The target is a DUF1653 domain-containing protein from Novosphingobium sp. AP12, and its partner is an 89-residue minibinder.

Target sequence: MAAPAAPDAITRDDRLMAAKALGYRSIEDATDYRNSSKQDREFADMCEWFSLHRMRHQAPRVPAAARWRHKKRGTEYEVVAVGELQMSSNMLVDGSSVVIYRGDDDRHWVRCEDEFHDGRFEKVETT

Starting binder: SSLNEESEVTLELSAKGNSVNHVDVGDYRIVAFFQKAADRVFVYVFKPGKYKRPVKVRRATLERTDDVVRVRIEFLDGRKQLLRIRIRR

Predicted structure:
């Protein structure tokens, strides 16, 4: 009977990486009933190591963007997204404050901050 | 003498998913791990039987050019190991 999953539960991928790291060909070989208690302990420990490693180095929710350098200033930037400018009543001028927001289709939008807060959007409470 | 030839070990890591390879050097197990989502190679040193956490090394460097990663490890006992890790796409 399998234990309930926890937020840091060991995944099948963690177990596969652990098995390979210990020189097994597969999870099945690493969990073979003929293995010694020492081998079972080693496998459990390595599984835990890979689960912690995964949590520590989680992939970004958005693919990593290349770093871009301003040639004159030398400052570096990461492009977060490419989005569409939305303008209703306000002109965007240099120095304008904007809100960047992402829809469920992963499209990004940009709008003047005061337009975003002009009542057309409402904050959704999380449970 | 030819005993000064570096014991360079070549390891391959698949880029089709997360992948692991290993090599034993003396009393150490070196584990190389490719994390697909980050396109990154990690290298850790363990003592066999003690896999709860990697052991400390005196010095380690990792240099990557395209899909080849060269790793130099100096263990606490002074032993040195050179790895060449090839990422197979």
């Amino acid at each position: 009977m399998a234990a309930p999953a926890a937020p840091d539960a060991i995944t099948r991928d963690d177990r596969l990486m652990a098995a390979k790291a210990l020189g097994y060909r597969s999870i099945e070989d690493a969990t073979d009933y003929r293995n010694s208690s020492k081998q079972d302990r080693e496998f459990a420990d390595m599984c835990e190591w890979f689960s912690l490693h995964r949590m520590r180095h989680q992939a970004p929710r958005v693919p990593a963007a290349a770093r871009w350098r301003h040639k004159k200033r030398g400052t570096e930037y990461e492009v977060v997204a490419v989005g569409e400018l939305q303008m209703s009543s306000n002109m965007l001028v240099d120095g304008s404050s904007v809100v960047i927001y992402r829809g469920d289709d992963d499209r990004h939008w940009v709008r003047c901050e005061d337009e975003f807060h002009d009542g057309r959007f409402e904050k959704v409470e999380t449970t | 003498s030819s005993l000064n030839e570096e014991s360079e070990v070549t390891l391959e890591l698949s880029a089709k998913g997360n992948s692991v390879n290993h090599v034993d050097v003396g009393d150490y197990r070196i584990v190389a791990f490719f994390q697909k989502a980050a396109d990154r190679v990690f290298v850790y040193v363990f003592k066999p039987g003690k896999y709860k956490r990697p052991v400390k090394v005196r010095r380690a460097t990792l240099e990557r050019t395209d899909d080849v990663v060269r790793v130099r490890i100096e263990f606490l006992d002074g032993r040195k190991q050179l790895l060449r890790i090839r990422i197979r796409r």

The site is mostly helical. The target's Met17, Ala21, Leu22, Met46, Trp49 and Phe50 offer a hydrophobic surface, accompanied by His53, His57 and the acidic Asp13, Glu42 and Asp45. The binder meets it with strands 2 to 4 and their adjoining loops.

All structures here are modeled, and every binding effect is predicted, not measured. Each trial makes replacements in the template, the best design so far.

## Trial 1

Suppose Asn18Phe/Gly49Tyr/Lys52Val were introduced into the binder. What would happen to its binding?

Prediction: It would probably weaken greatly.

In the template, Asn18 on strand 2 hydrogen-bonds to target Asp13, and loop residue Lys52 lies against target Asp45. Phenylalanine and valine cannot offer those acids a polar partner, and Gly49Tyr adds bulk at the rim. The variant has no reliable pose, so the cause is uncertain.

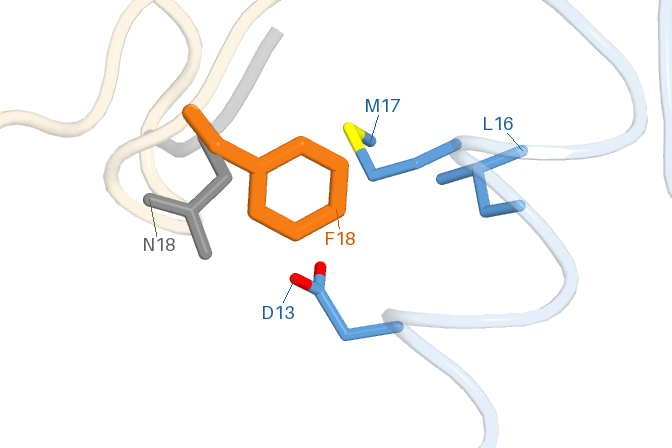
Asn18Phe near target Asp13, Leu16 and Met17, with the old side chain gray, the new one orange and target residues blue. Each close-up shows one of several predicted models, with close polar atoms joined by dashes; the text follows the consensus of the predictions, so the two can differ.

## Trial 2

Does Asn18Asp/Gln35Met/Phe42Met leave binding unchanged?

Prediction: Yes, roughly unchanged.

The binder's Asp18 loses the bond to target Asp13. Its Met35, in a loop, trades a hydrogen bond to the backbone of target His57 for packing there, and its Met42, on strand 4, keeps target His57 but loses His53. The new packing may offset the losses. The template stays.

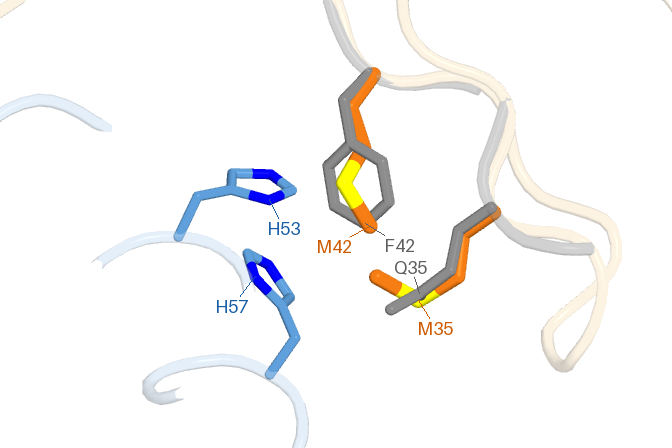
Phe42Met and Gln35Met with target His53 and His57.

## Trial 3

Does Asn18Phe/Tyr44Glu/Phe46Gln/Gly49Ala undermine what the template already does well?

Prediction: Yes, it undermines it severely.

The template's Tyr44 and Phe46, on strand 4, together cover target Met46, Trp49 and His53. Glutamate and glutamine are plausibly too polar for that surface, but with four replacements and no dependable pose, we cannot apportion blame.

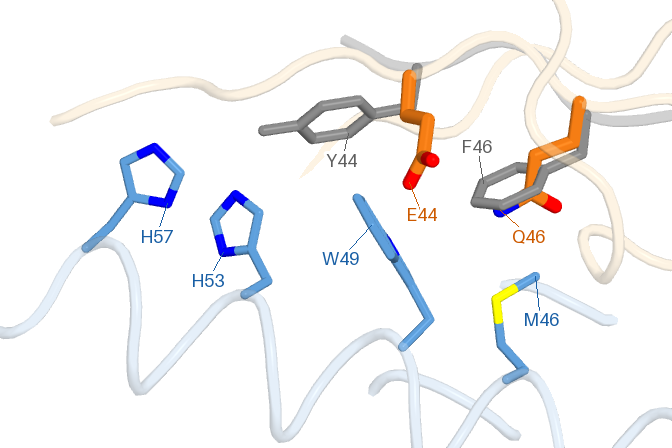
Tyr44Glu and Phe46Gln with target Met46, Trp49, His53 and His57.

## Trial 4

Hypothetically, would Asn18Asp/Phe46Met/Pro54Leu make this binder worse or better?

Prediction: Much worse.

The model cannot place this variant with confidence. Asn18Asp is tolerated in trial 2, so suspicion falls on losing the binder's Phe46 and loop residue Pro54, which both touch target Trp49. Their substitutes are hydrophobic too, suggesting that shape matters.

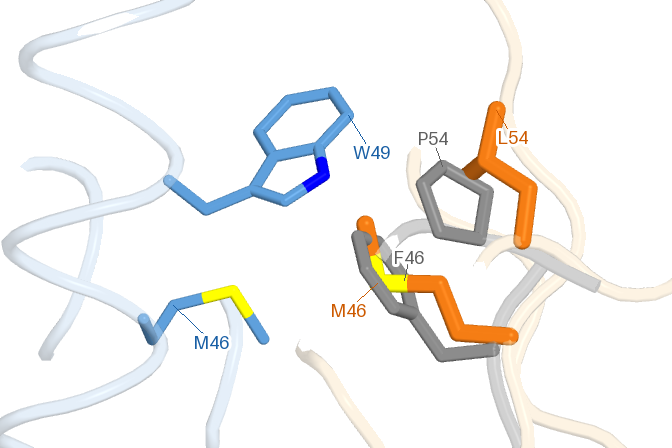
Phe46Met and Pro54Leu with target Met46 and Trp49.

## Trial 5

Would ordering Phe33Gln/Phe42Met/Phe46Glu give us a better binder than we have now?

Prediction: No, a far worse one.

The template's Phe33, on strand 3, rests against target Met17, Phe50 and His53. Three binder rings disappear at once, two in favor of polar groups, probably stripping away much of the hydrophobic contact. No convincing pose emerges.

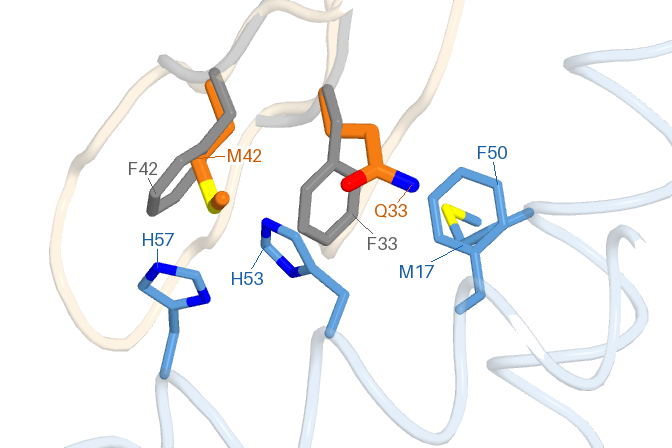
Phe42Met and Phe33Gln with target Met17, Phe50, His53 and His57.

## Trial 6

What is the expected binding outcome of Ala37Ser/Val41Pro/Phe42Tyr/Leu76Arg?

Prediction: Probably improved binding.

The binder's Tyr42 keeps a ring against target His53 and His57. Among its loop replacements, Ser37 only grazes the target, while Pro41 and Arg76 make no lasting contact. As the pose shifts, binder Phe33 gains target Trp49 and binder Val20 loses target Phe50. The added aromatic packing may help, though no single replacement can claim it. All four enter the template.

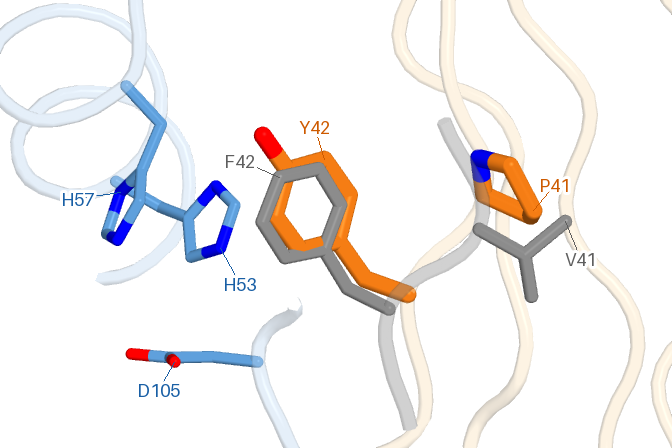
Phe42Tyr and Val41Pro with target His53, His57 and Asp105.

## Trial 7

Suppose we introduce Gly17Thr/Gln35Gly/Ile73Leu. What would happen to binding?

Prediction: It would likely improve.

In the current template, Gln35 hydrogen-bonds to target His53 and leans on target Arg54, and glycine gives up both. Binder positions 17, in a loop, and 73, on strand 6, hold no steady contact before or after. The pose moves, but the contacts do not explain the gain. All three are carried forward.

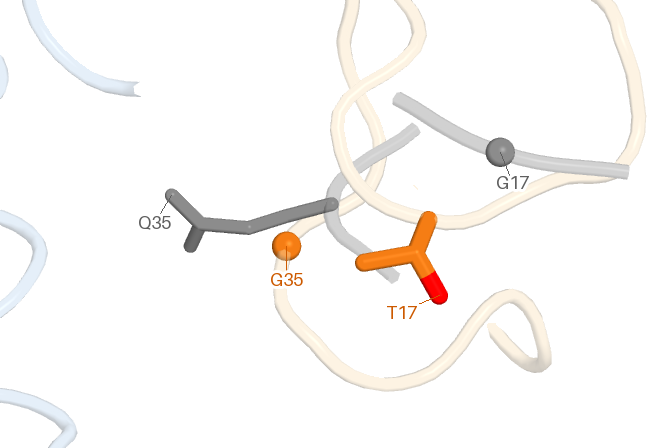
Gln35Gly and Gly17Thr, with no target residue near enough to draw.

## Trial 8

Does Arg29Asp/Thr61Ile/Leu73Arg leave binding unchanged?

Prediction: No, binding goes down sharply.

The template's Arg29, on strand 3, hydrogen-bonds to the backbone of target Ala21 and Leu22. Aspartate is shorter and cannot donate such bonds, which may be why no clear pose is found. The other replacements lie off the interface but could disturb the fold.

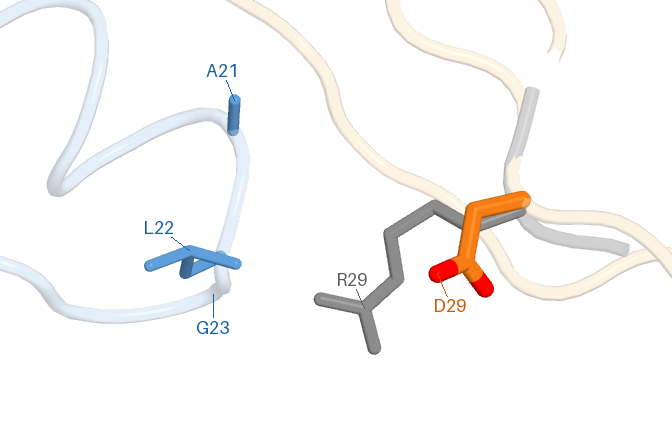
Arg29Asp with target Ala21, Leu22 and Gly23.

## Trial 9

Does Phe33Met/Tyr44Glu/Tyr51Pro/Thr61Ile undermine the template's strengths?

Prediction: Yes, and by a wide margin.

The template's Phe33 and Tyr44 share target Trp49 and His53, while its loop residue Tyr51 covers target Leu22, Glu42 and Met46. Removing all three rings probably loosens packing across the site, and the variant's placement is unresolved.

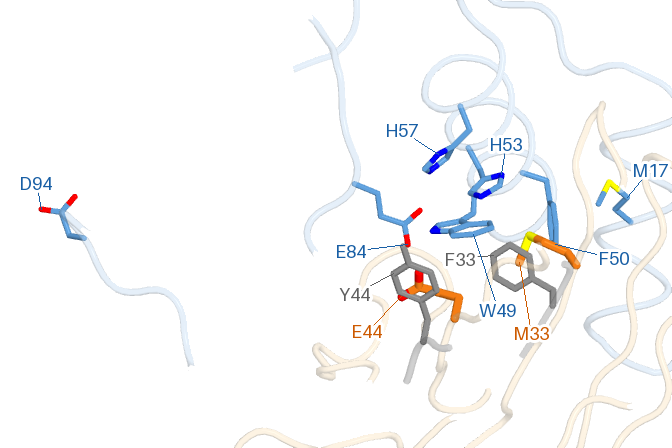
Phe33Met and Tyr44Glu with target residues including Met17, Trp49, Phe50 and His53.

## Trial 10

Hypothetically, would Tyr42His/Gly49Phe/Ala60Tyr make binding worse or better?

Prediction: Worse.

In a shifted pose, the binder's His42 keeps target His53 but loses His57. Its new Phe49 lies against target Lys38 and Glu42, and its Tyr60, on strand 5, brushes target Asp104. A greasy ring on charged residues may be poor compensation for the lost histidine contact.

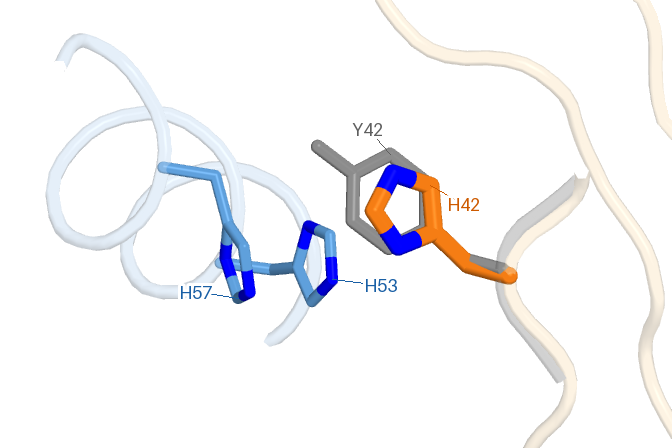
Tyr42His with target His53 and His57.

## Trial 11

Would ordering Val20Pro/Tyr42Asn/Phe46Tyr give us a better binder?

Prediction: No, a much worse one.

The template's Val20 sits against target Met17, Lys20 and Ala21. Proline lacks a backbone NH and may distort strand 2. Meanwhile, Tyr42Asn removes a ring and Phe46Tyr brings a hydroxyl to a hydrophobic patch. Without a trustworthy pose, all three remain suspects.

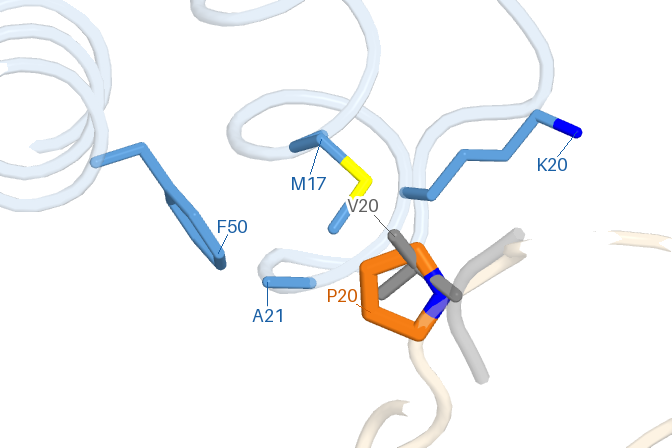
Val20Pro with target Met17, Lys20, Ala21 and Phe50.

## Trial 12

What binding outcome should we expect from Phe34Lys/Tyr51Arg/Val71Thr/Arg72Met?

Prediction: Probably greatly diminished binding.

The binder's Arg51 keeps none of tyrosine's contacts, suggesting that a flexible cation cannot stand in for that ring. The pose shifts, separating binder Asn18 from target Asp13 and Met17 and breaking binder Arg29's bond to target Ala21. The other replacements, on strands 3 and 6, have little or no target contact but might unsettle the sheet.

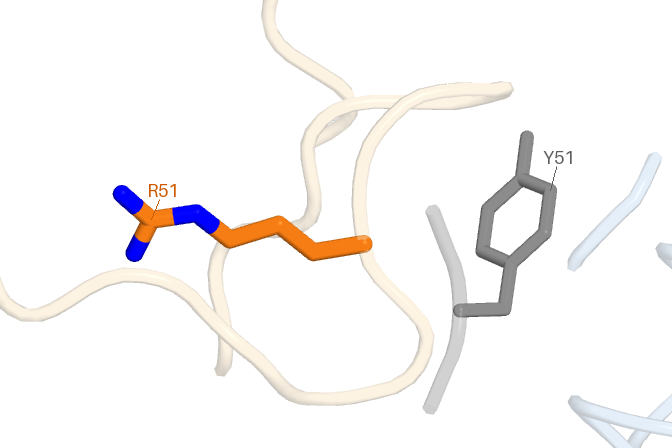
Tyr51Arg, with no target residue close enough to show.

## Trial 13

Suppose the binder carried Phe46Val/Ala60Ser/Arg72His. What would happen to its binding?

Prediction: It would probably weaken drastically.

Of these binder positions, only 46 steadily touches the target. Valine is presumably too short to span target Met46 and Trp49 as phenylalanine does, though there is no firm pose to confirm this.

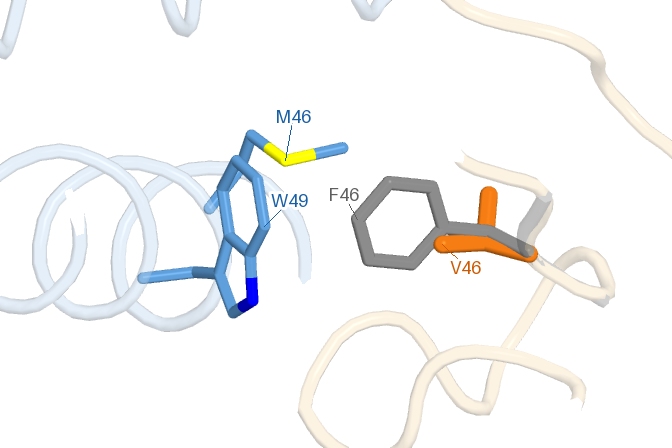
Phe46Val with target Met46 and Trp49.

## Trial 14

Does Phe33Gln/Phe46Asn/Thr61Ser leave binding as it is?

Prediction: No, binding falls steeply.

Both template phenylalanines press on target Trp49, whereas binder Thr61 lies off the interface on strand 5. Amides are costly to bury without hydrogen-bond partners, a plausible reason that the model settles on no pose.

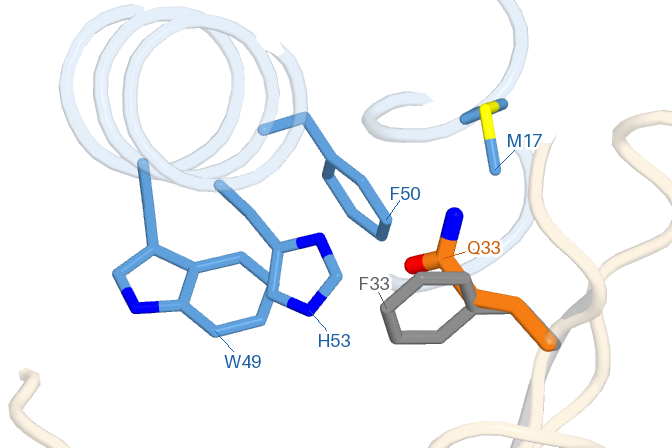
Phe33Gln with target Met17, Trp49, Phe50 and His53.

## Trial 15

Does Asn4Ser/Ala38Leu/Pro48Lys undermine what the template does well?

Prediction: No, it builds on it.

All three positions lie in binder loops, without persistent target contact before or after. The pose adjusts, perhaps through altered loop conformations, but direct contacts offer no explanation. These replacements join the template.

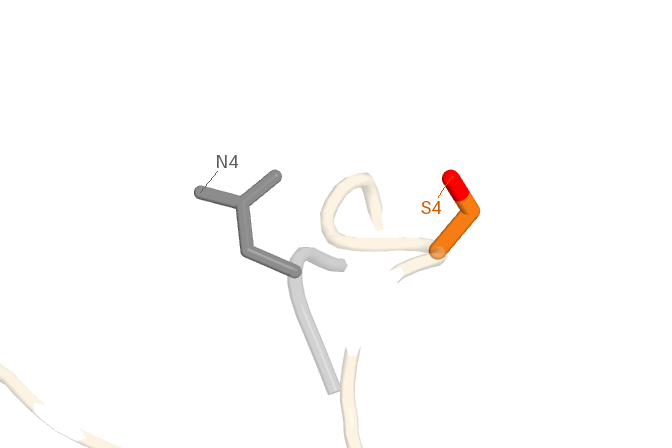
Asn4Ser, with no target residue within drawing range.

## Trial 16

Hypothetically, would Arg29Gln/Phe33Met/Pro54Tyr make this binder worse or better?

Prediction: Far worse.

No pose is credible, so we reason from the template. Glutamine may miss the target backbone that binder Arg29 reaches, methionine lacks the flat face of binder Phe33, and tyrosine may crowd target Trp49 where binder Pro54 fits.

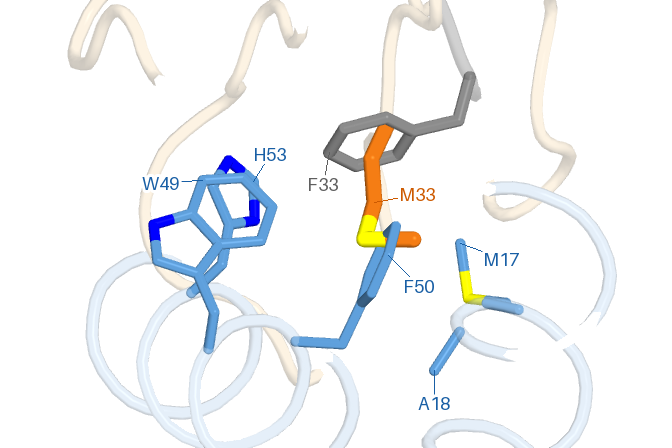
Phe33Met with target Met17, Ala18, Trp49, Phe50 and His53.

## Trial 17

Would ordering Tyr44Leu/Phe46Met/Lys52Arg give us a better binder than the template?

Prediction: No, a far worse binder.

The binder adopts a different pose. Its Leu44 meets target Met46, Trp49 and Phe50 without tyrosine's hydrogen bond to target His53, and its Met46 meets target Leu22 and Met46 but not Trp49. Its Arg52 forms a salt bridge and a backbone hydrogen bond with target Glu42, apparently too little to compensate.

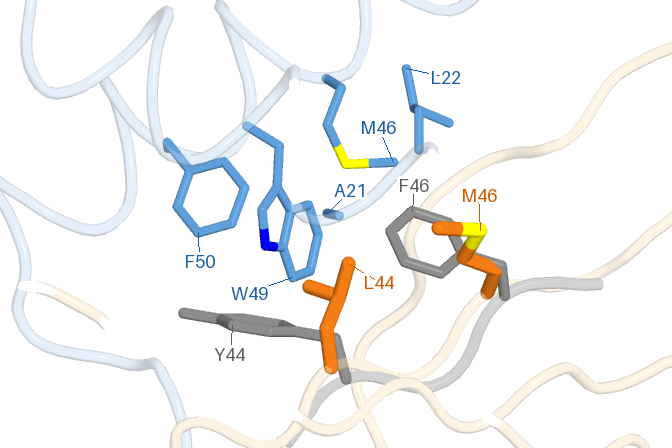
Tyr44Leu and Phe46Met with target Ala21, Leu22, Met46, Trp49 and Phe50.

## Trial 18

What is the expected binding outcome of Tyr44Phe/Phe46Met/Lys52Arg?

Prediction: Probably much diminished binding.

Only binder position 44 differs from trial 17, and restoring a ring brings no rescue. In a shifted pose, binder Phe44 lacks the bond to target His53 and binder Met46 again misses target Trp49, although binder Arg52 forms a salt bridge with target Asp45. The missing hydroxyl, the missing ring at 46, or both may be responsible.

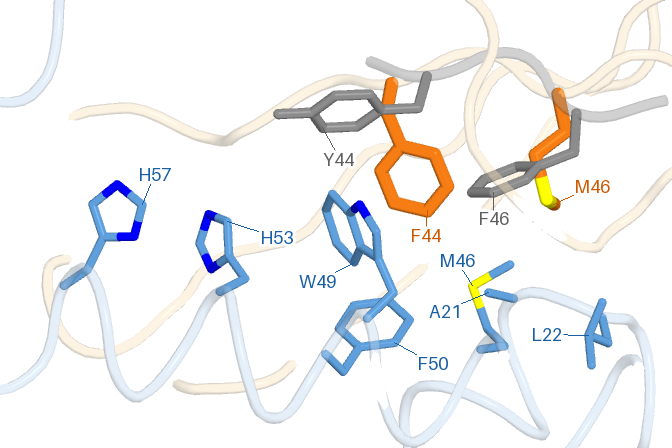
Tyr44Phe and Phe46Met with target residues including Met46, Trp49, Phe50 and His53.

## Trial 19

Suppose His22Thr/Tyr44Gln/Lys52Val were introduced. What would happen to binding?

Prediction: It would probably weaken a great deal.

The template's His22, on strand 2, only skims the target. The likelier costs are losing binder Tyr44's ring against target Trp49 and His53, and binder Lys52's charge beside target Asp45. The variant cannot be placed reliably.

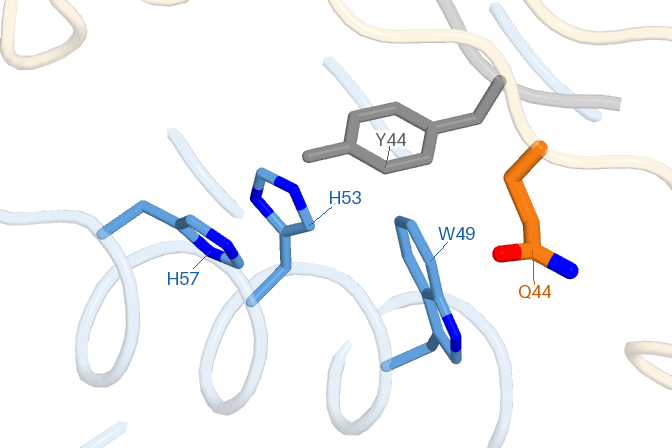
Tyr44Gln with target Trp49, His53 and His57.

## What does this target want?

The best design is that of trial 15, predicted to bind far better than the start, with a confidently modeled interface. It carries Asn4Ser/Gly17Thr/Gln35Gly/Ala37Ser/Ala38Leu/Val41Pro/Phe42Tyr/Pro48Lys/Ile73Leu/Leu76Arg.

Final binder: SSLSEESEVTLELSAKTNSVNHVDVGDYRIVAFFGKSLDRPYVYVFKKGKYKRPVKVRRATLERTDDVVRVRLEFRDGRKQLLRIRIRR

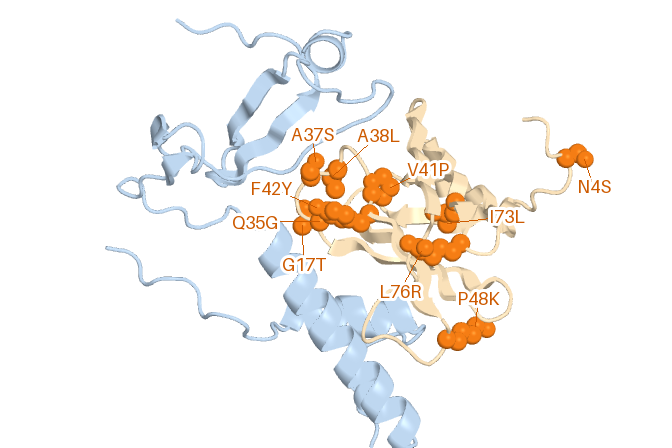
The final complex, with the target pale blue, the binder pale orange and side chains that differ from the start as orange spheres.

Because replacements always come in groups, each position's role is an inference. The predictions favor an aromatic binder face: Phe33, Tyr44 and Phe46 around target Trp49, with Tyr44 also hydrogen-bonding to target His53. They favor binder Tyr51 over target Leu22 and Met46, and a side chain at binder position 42 that reaches target His57, tyrosine in the best design.

Around that face, the favored binder keeps compact Val20, Val31 and Pro54 for packing, Arg29 as a donor to the target backbone, and Lys52 beside target Asp45. Its Asn18 bonds to target Asp13, though that bond appears more negotiable.

The predictions disfavor shrinking the central rings, making them more polar, or putting proline in strand 2, and new salt bridges at the rim do not make up for a disrupted center. Predicted gains come with changes mostly in loops and away from the interface, with the aromatic face left intact.